# Mutating a minibinder against a C-type lectin domain-containing protein

Our target is a C-type lectin domain-containing protein from Anas.

Target sequence: MAVCLSVCLSADGGGCELCPVGWTLHRRKCFWVTSKSSSWRESRENCSHQRAQLLVPEDQGELDFLNRVIQKPTRYFWIGLSQPSVGMAWTWLDGSRLDQSRFNLSTPNASGACGALREDRIISETCGSALAWICQKEAVLL

Starting binder: SVRAFIKRALAIVRARAKKGTKKSRRKIKRALKYLKEQRELHKEDGEDDKLFKKAIKEVKYRLRHA

Backbone model:
Amino acid sequence: MAVCLSVCLSADGGGCELCPVGWTLHRRKCFWVTSKSSSWRESRENCSHQRAQLLVPEDQGELDFLNRVIQKPTRYFWIGLSQPSVGMAWTWLDGSRLDQSRFNLSTPNASGACGALREDRIISETCGSALAWICQKEAVLL
Amino acid sequence: SVRAFIKRALAIVRARAKKGTKKSRRKIKRALKYLKEQRELHKEDGEDDKLFKKAIKEVKYRLRHA
Repeated sequence: MAVCLSVCLSADGGGCELCPVGWTLHRRKCFWVTSKSSSWRESRENCSHQRAQLLVPEDQGELDFLNRVIQKPTRYFWIGLSQPSVGMAWTWLDGSRLDQSRFNLSTPNASGACGALREDRIISETCGSALAWICQKEAVLL
Repeated sequence: SVRAFIKRALAIVRARAKKGTKKSRRKIKRALKYLKEQRELHKEDGEDDKLFKKAIKEVKYRLRHA
């Protein structure tokens, strides 16, 4: 599947949506899918160094898009989801709670407290595990 | 690549500069800010830094003459 660097809307009404070097554009958001692996905390810090944050998907369609672009069915990617402590709600980095009815979920890992993406599904995994990760940021409108 | 990103950004700036409107000038200013941010993220690569520096110089010129 082709990876877009920029999209221009109309000459009068929109502008051109632009992502950083090496990032993928989709629906006004830029995504960076890493090949390197780190813990969940280190991955979050790495996104911040790019003036971005770990993925907080808007809907399942965004995850489906990423699955099609990544085409790595055995790889796991950290996303911006965690559980502060056992028994507490799973929470996105934007503060919202995970609505389990809105996303494809895999069988939870009983020991995991951090969220990751595998294919089009959200899974739980031990936060110290070394996984690749996905950063997001808003596309720049020029 | 950095070259491709810069080529695309400059193409947009050049088109905006031809219009000479208040809206177009704001978009050129936004592009300048964006290039500076990207330069900072790539400054440890000397060749990338030079490419960004040259691009920023052109955008500043375009902004003055838009």

Every structure and effect here comes from a prediction, and real binding may differ.

## R to F at position 16

On this prediction, R to F at position 16 would leave binding about the same. In the binder's first helix, R16 hydrogen-bonds to the backbone of target L142. Phenylalanine rests against that leucine instead, and the binder shifts, trading some contacts for others. We keep the starting design as our template, the best design so far.

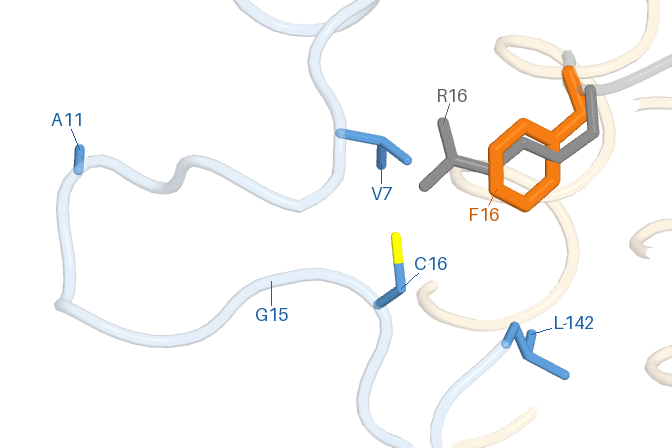
R to F at position 16, with the old side chain gray, the new one orange, and target residues including C16 and L142 blue. Only one of the repeated predictions is pictured each time, with dashes for its possible hydrogen bonds; the text follows the consensus of the predictions, so the two can differ.

## V to M at position 2, K to Q at position 19

For the variant with both first-helix mutations, predicted affinity rises. Position 2 touches target V21 before and after, position 19 still only grazes target A11, and binder Y34 loses its hydrogen bond to the target L18 backbone. These contacts don't explain the gain, and we can't credit either mutation alone. The pair becomes our template.

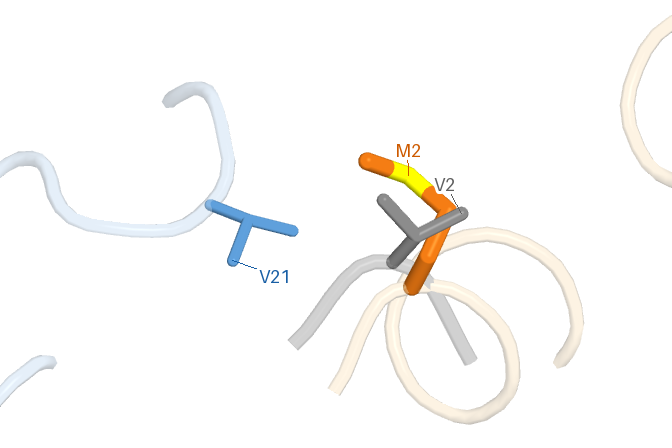
V to M at position 2, beside target V21.

## R to T at position 8

Introduced into the template, R to T at position 8 produces a large gain in predicted binding. Arginine hydrogen-bonds to target S6, whereas threonine touches target M1. Look farther along the helix: binder I12 now reaches target L5 and L18, and binder A15 meets target L9. The shorter side chain may let these hydrophobic surfaces close together. We carry T8 forward.

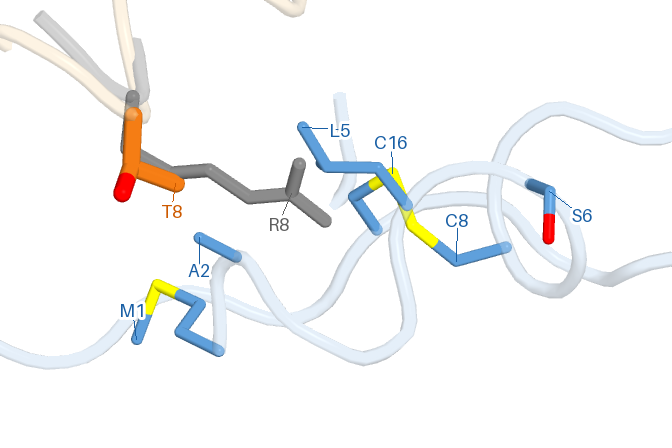
R to T at position 8, near target M1, L5 and S6.

## A to G at position 11

This variant, modelled against the target, shows a loss in affinity. Binder A11 only brushes target L5, yet with glycine, the contacts just gained by I12 and A15 disappear. Glycine's flexibility may loosen the helix that presents them. We keep alanine.

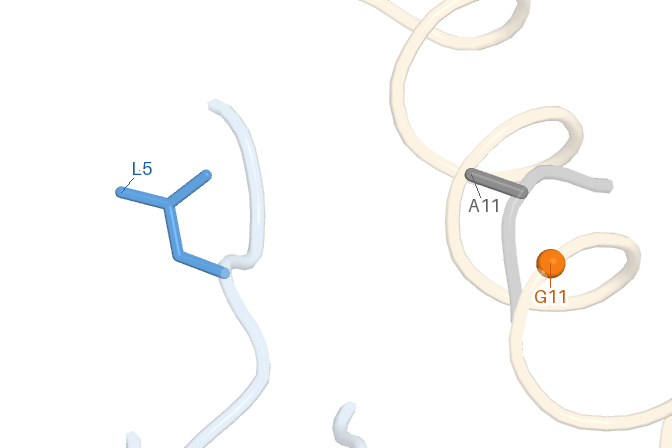
A to G at position 11, beside target L5.

## T to R at position 8, A to G at position 15

Together, these mutations would make predicted binding much weaker. R8 recovers its bond to target S6, but G15 leaves target L9. Binder R16 also loses its hold on L9, and I12 loses target L5. Either mutation could be responsible, and we take neither.

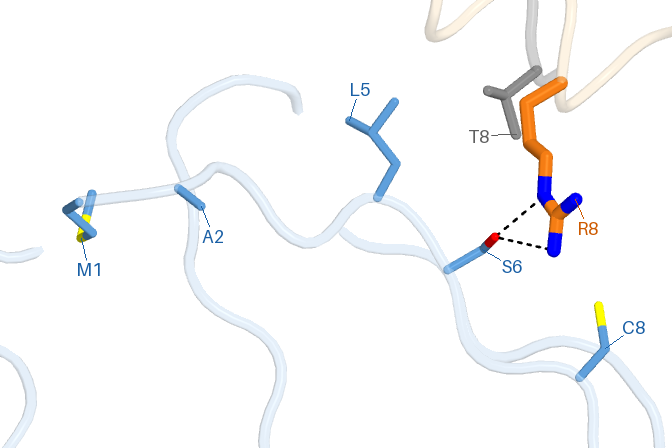
T to R at position 8, near target M1, L5 and S6.

## A to F at position 9, R to V at position 30

For this variant, computed affinity stays roughly level. Binder F9 covers target L18 and L142, where alanine only skims L18. In the second helix, V30 keeps target L142 but gives up V140 and the backbone bond to L141, while binder Y34 leaves L18. Gains and losses may cancel, and the template stands.

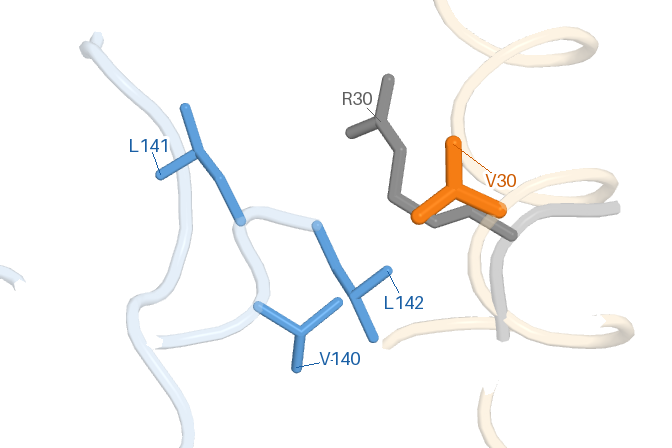
R to V at position 30, beside target V140, L141 and L142.

## Y to K at position 34

Placed in the template, Y to K at position 34 produces a large loss in predicted binding. The tyrosine ring spans target L18 and V140, while lysine lies along V140 and L142. The binder shifts and, despite a new salt bridge from its K23 to target D12, loses contacts with target V21 and L9. A flexible, charged chain seems a poor substitute for the ring, so tyrosine stays.

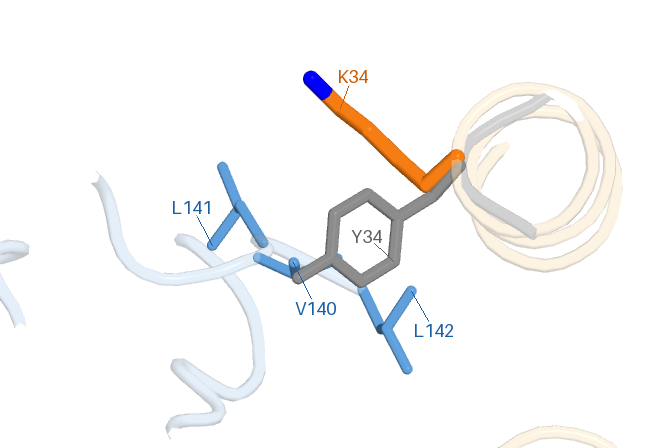
Y to K at position 34, near target V140 and L142, with the old binder superimposed on the new pose.

## T to Q at position 8

Here the prediction is a large loss in affinity. Glutamine trades target M1 for L5 and a hydrogen bond to S6, but binder I12 and A15 lose the leucine contacts that arrived with threonine. Notice the resemblance to arginine: reaching S6 may cost more than it returns. We keep T8.

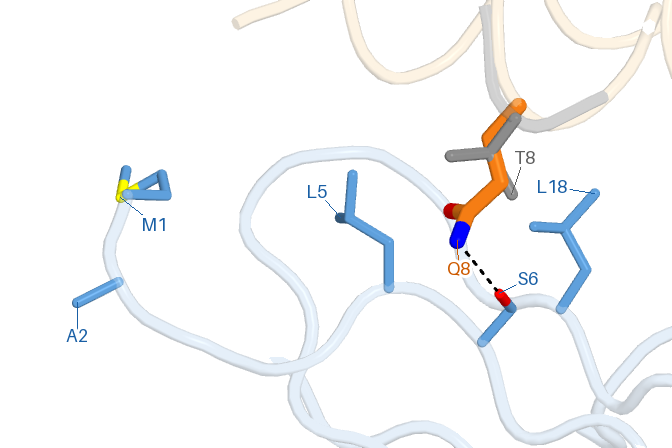
T to Q at position 8, near target M1, L5 and S6.

## R to F at position 16, in the current template

On this prediction, R to F at position 16 would now make binding much weaker. The variant can't be reliably placed on the target. In this template, R16 bonds to the target backbone at L9 as well as L142, which may be why a once-tolerated mutation is now costly. Arginine stays.

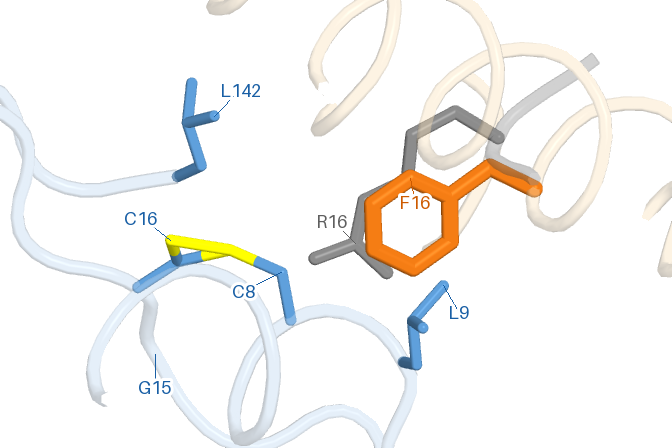
R to F at position 16, near target L9 and L142.

## R to L at position 16, E to K at position 37

For this pair, expected affinity falls sharply, and no trustworthy complex emerges. Leucine can't make the backbone bonds of R16. In the second helix, E37 touches target R51 and forms a salt bridge with target K137, so lysine would bring like charges together. Either could hurt, and both are dropped.

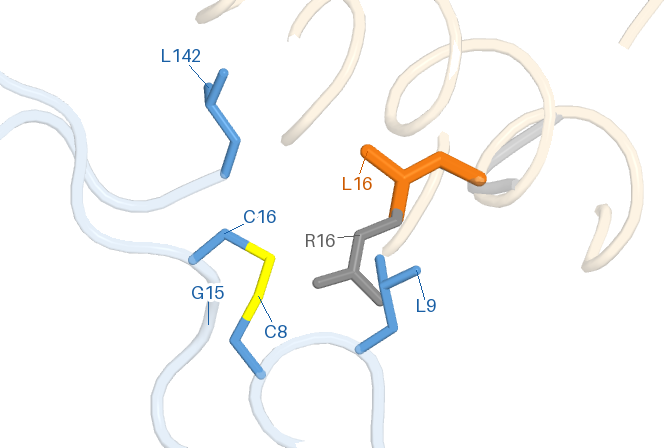
R to L at position 16, near target L9 and L142, with the variant overlaid on the template's pose.

## T to W at position 8, A to M at position 31

Added to the template, these mutations produce a large loss in modelled binding. Binder T8 sits against target M1, and binder A31, in the second helix, against target L142. Crowding is plausible at either site, but the variant's placement is too uncertain to tell. We keep the small residues.

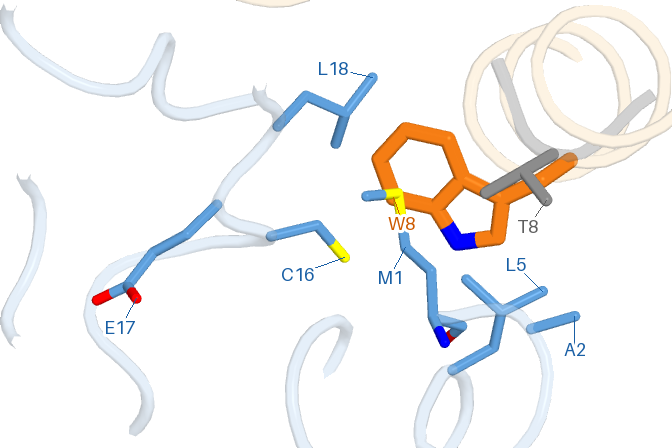
T to W at position 8, near target M1, L5 and L18, with the variant overlaid on the template's pose.

## K to A at position 27, E to R at position 37

This variant shows a large loss in computed affinity, again without a dependable structure. Alanine removes the long chain that binder K27 lays against target L142, and R37 would face the positive target residues R51 and K137. We can't separate the effects, and the template is unchanged.

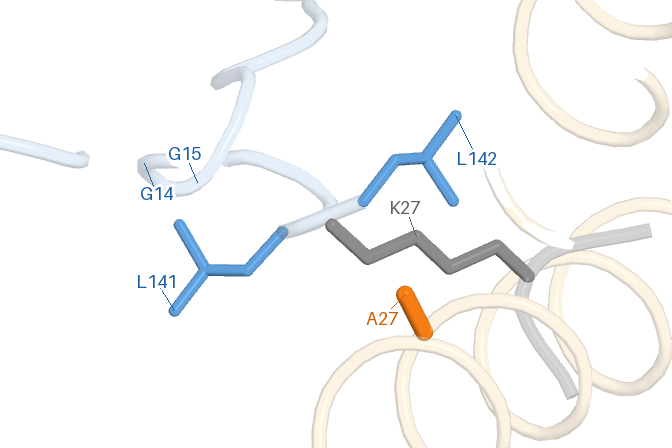
K to A at position 27, near target L141 and L142.

## Y to F at position 34

On this prediction, Y to F at position 34 would make binding stronger. The ring keeps target L18 and V140 and adds P20, although binder R30 loses its nonpolar contacts with V140 and L142. The tyrosine in this template has no hydrogen bond to the target, so shedding its hydroxyl may suit this hydrophobic patch. F34 joins the template.

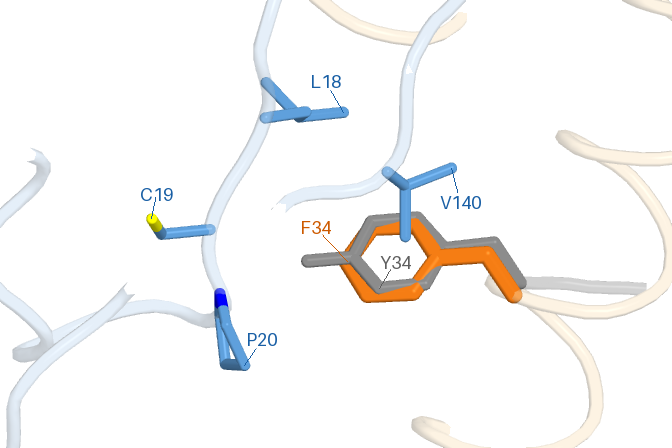
Y to F at position 34, among target L18, P20 and V140.

## R to L at position 16

For this single mutation, predicted affinity falls steeply. Binder R16 now bonds to the target backbone at C8, L9 and L142, whereas leucine makes no lasting contact. Binder F34 picks up target C19, which apparently can't compensate. We retain arginine.

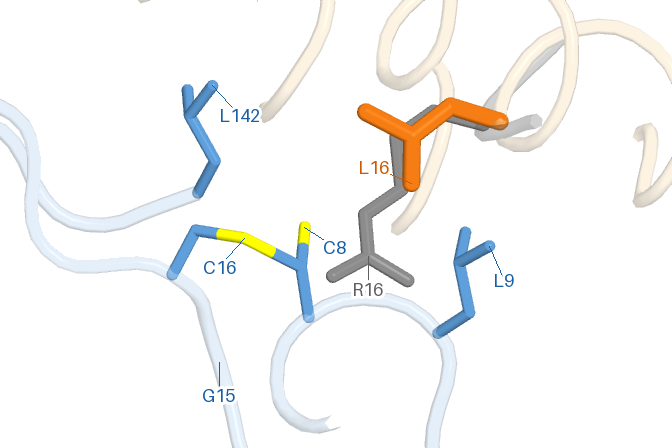
R to L at position 16, near target C8, L9 and L142.

## R to L at position 16, K to R at position 23

Introduced together, these mutations produce a large loss in expected binding. Binder position 23, in the second helix, has no persistent target contact with either residue. The backbone bonds of R16 vanish and the binder shifts. Since leucine alone is so costly, it is the likely cause. We take neither.

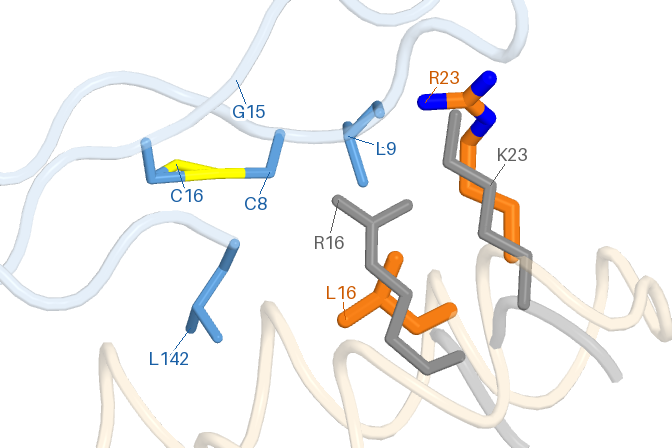
R to L at position 16, near target C8, L9 and L142, in the variant also carrying K to R at position 23.

## T to R at position 8

Modelled on its own, this mutation gives a loss in affinity. In this template, T8 lightly touches target L5 and L18, and arginine only grazes L5. So small a difference explains little, though the result fits a preference for a short side chain. Threonine stays.

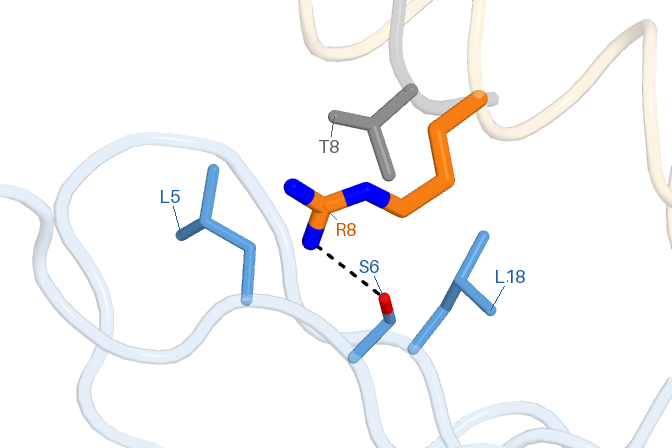
T to R at position 8, near target L5, S6 and L18.

## K to R at position 7, T to R at position 8

On this prediction, the pair would make binding weaker. Binder position 7 doesn't engage the target either way, and R8 only brushes target S6. Binder I12 loses target L5, and A15 loses target L9. The outcome resembles that of R8 alone, and we keep the template.

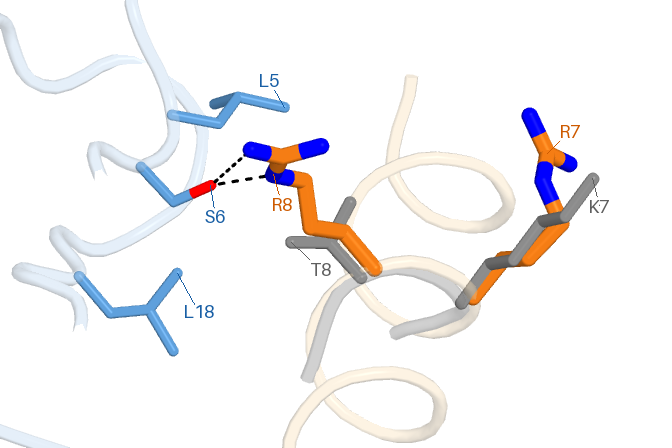
T to R at position 8, near target L5, S6 and L18, in the variant also carrying K to R at position 7.

## R to L at position 16, S to A at position 24

For this variant, computed affinity drops a long way. Binder position 24, in the second helix, makes no sustained target contact before or after. The first helix exchanges some hydrophobic contacts, but the missing backbone bonds of R16 are again the likely explanation. Both mutations are dropped.

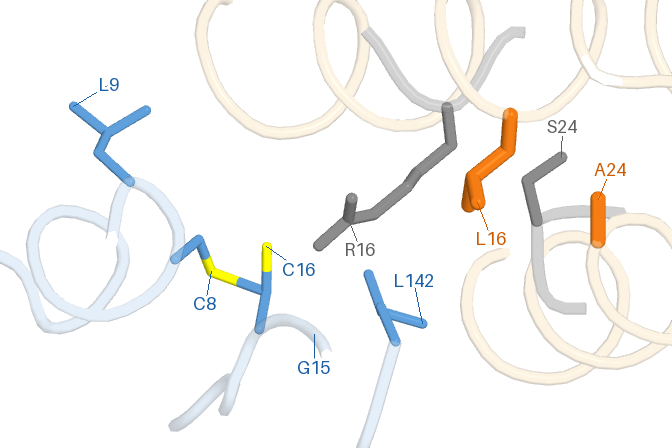
R to L at position 16, near target C8, L9 and L142, in the variant also carrying S to A at position 24.

## The design and its target

Our best design carries V to M at position 2, R to T at position 8, K to Q at position 19 and Y to F at position 34. Its complex is confidently modelled, and it is predicted to bind far better than the starting design.

Final binder: SMRAFIKTALAIVRARAKQGTKKSRRKIKRALKFLKEQRELHKEDGEDDKLFKKAIKEVKYRLRHA

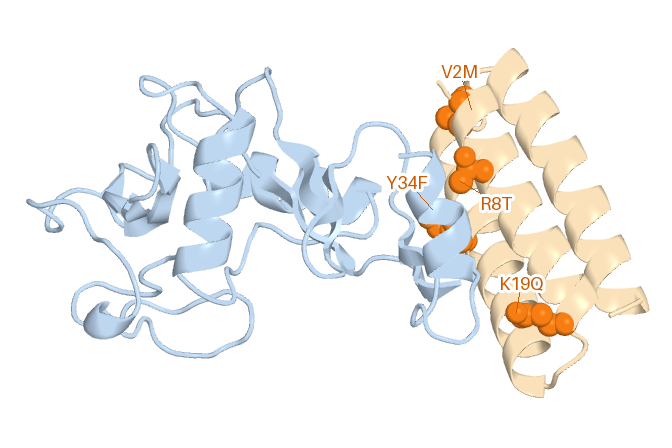
The final complex, with the target pale blue, the binder pale orange and the mutated side chains as orange spheres.

So what does this target want? The predictions favor hydrophobic side chains along the binder's first helix: M2 and F5 at target V21, I12 among target L5, L9, C16 and L142, and A15 against L9. They favor a short residue such as threonine at position 8 over arginine or glutamine, and alanine over glycine at position 11. Once this helix sits against target L9, they strongly favor arginine at position 16, bonding to the target backbone as leucine and phenylalanine cannot.

On the second helix, they favor a nonpolar aromatic ring at position 34, over target L18, P20 and V140, and disfavor lysine there. Binder K27 and A31 flank target L142, and E37 pairs with target R51 and K137. Keeping these residues, and avoiding a positive charge at position 37, looks prudent, though we only see them changed alongside other mutations.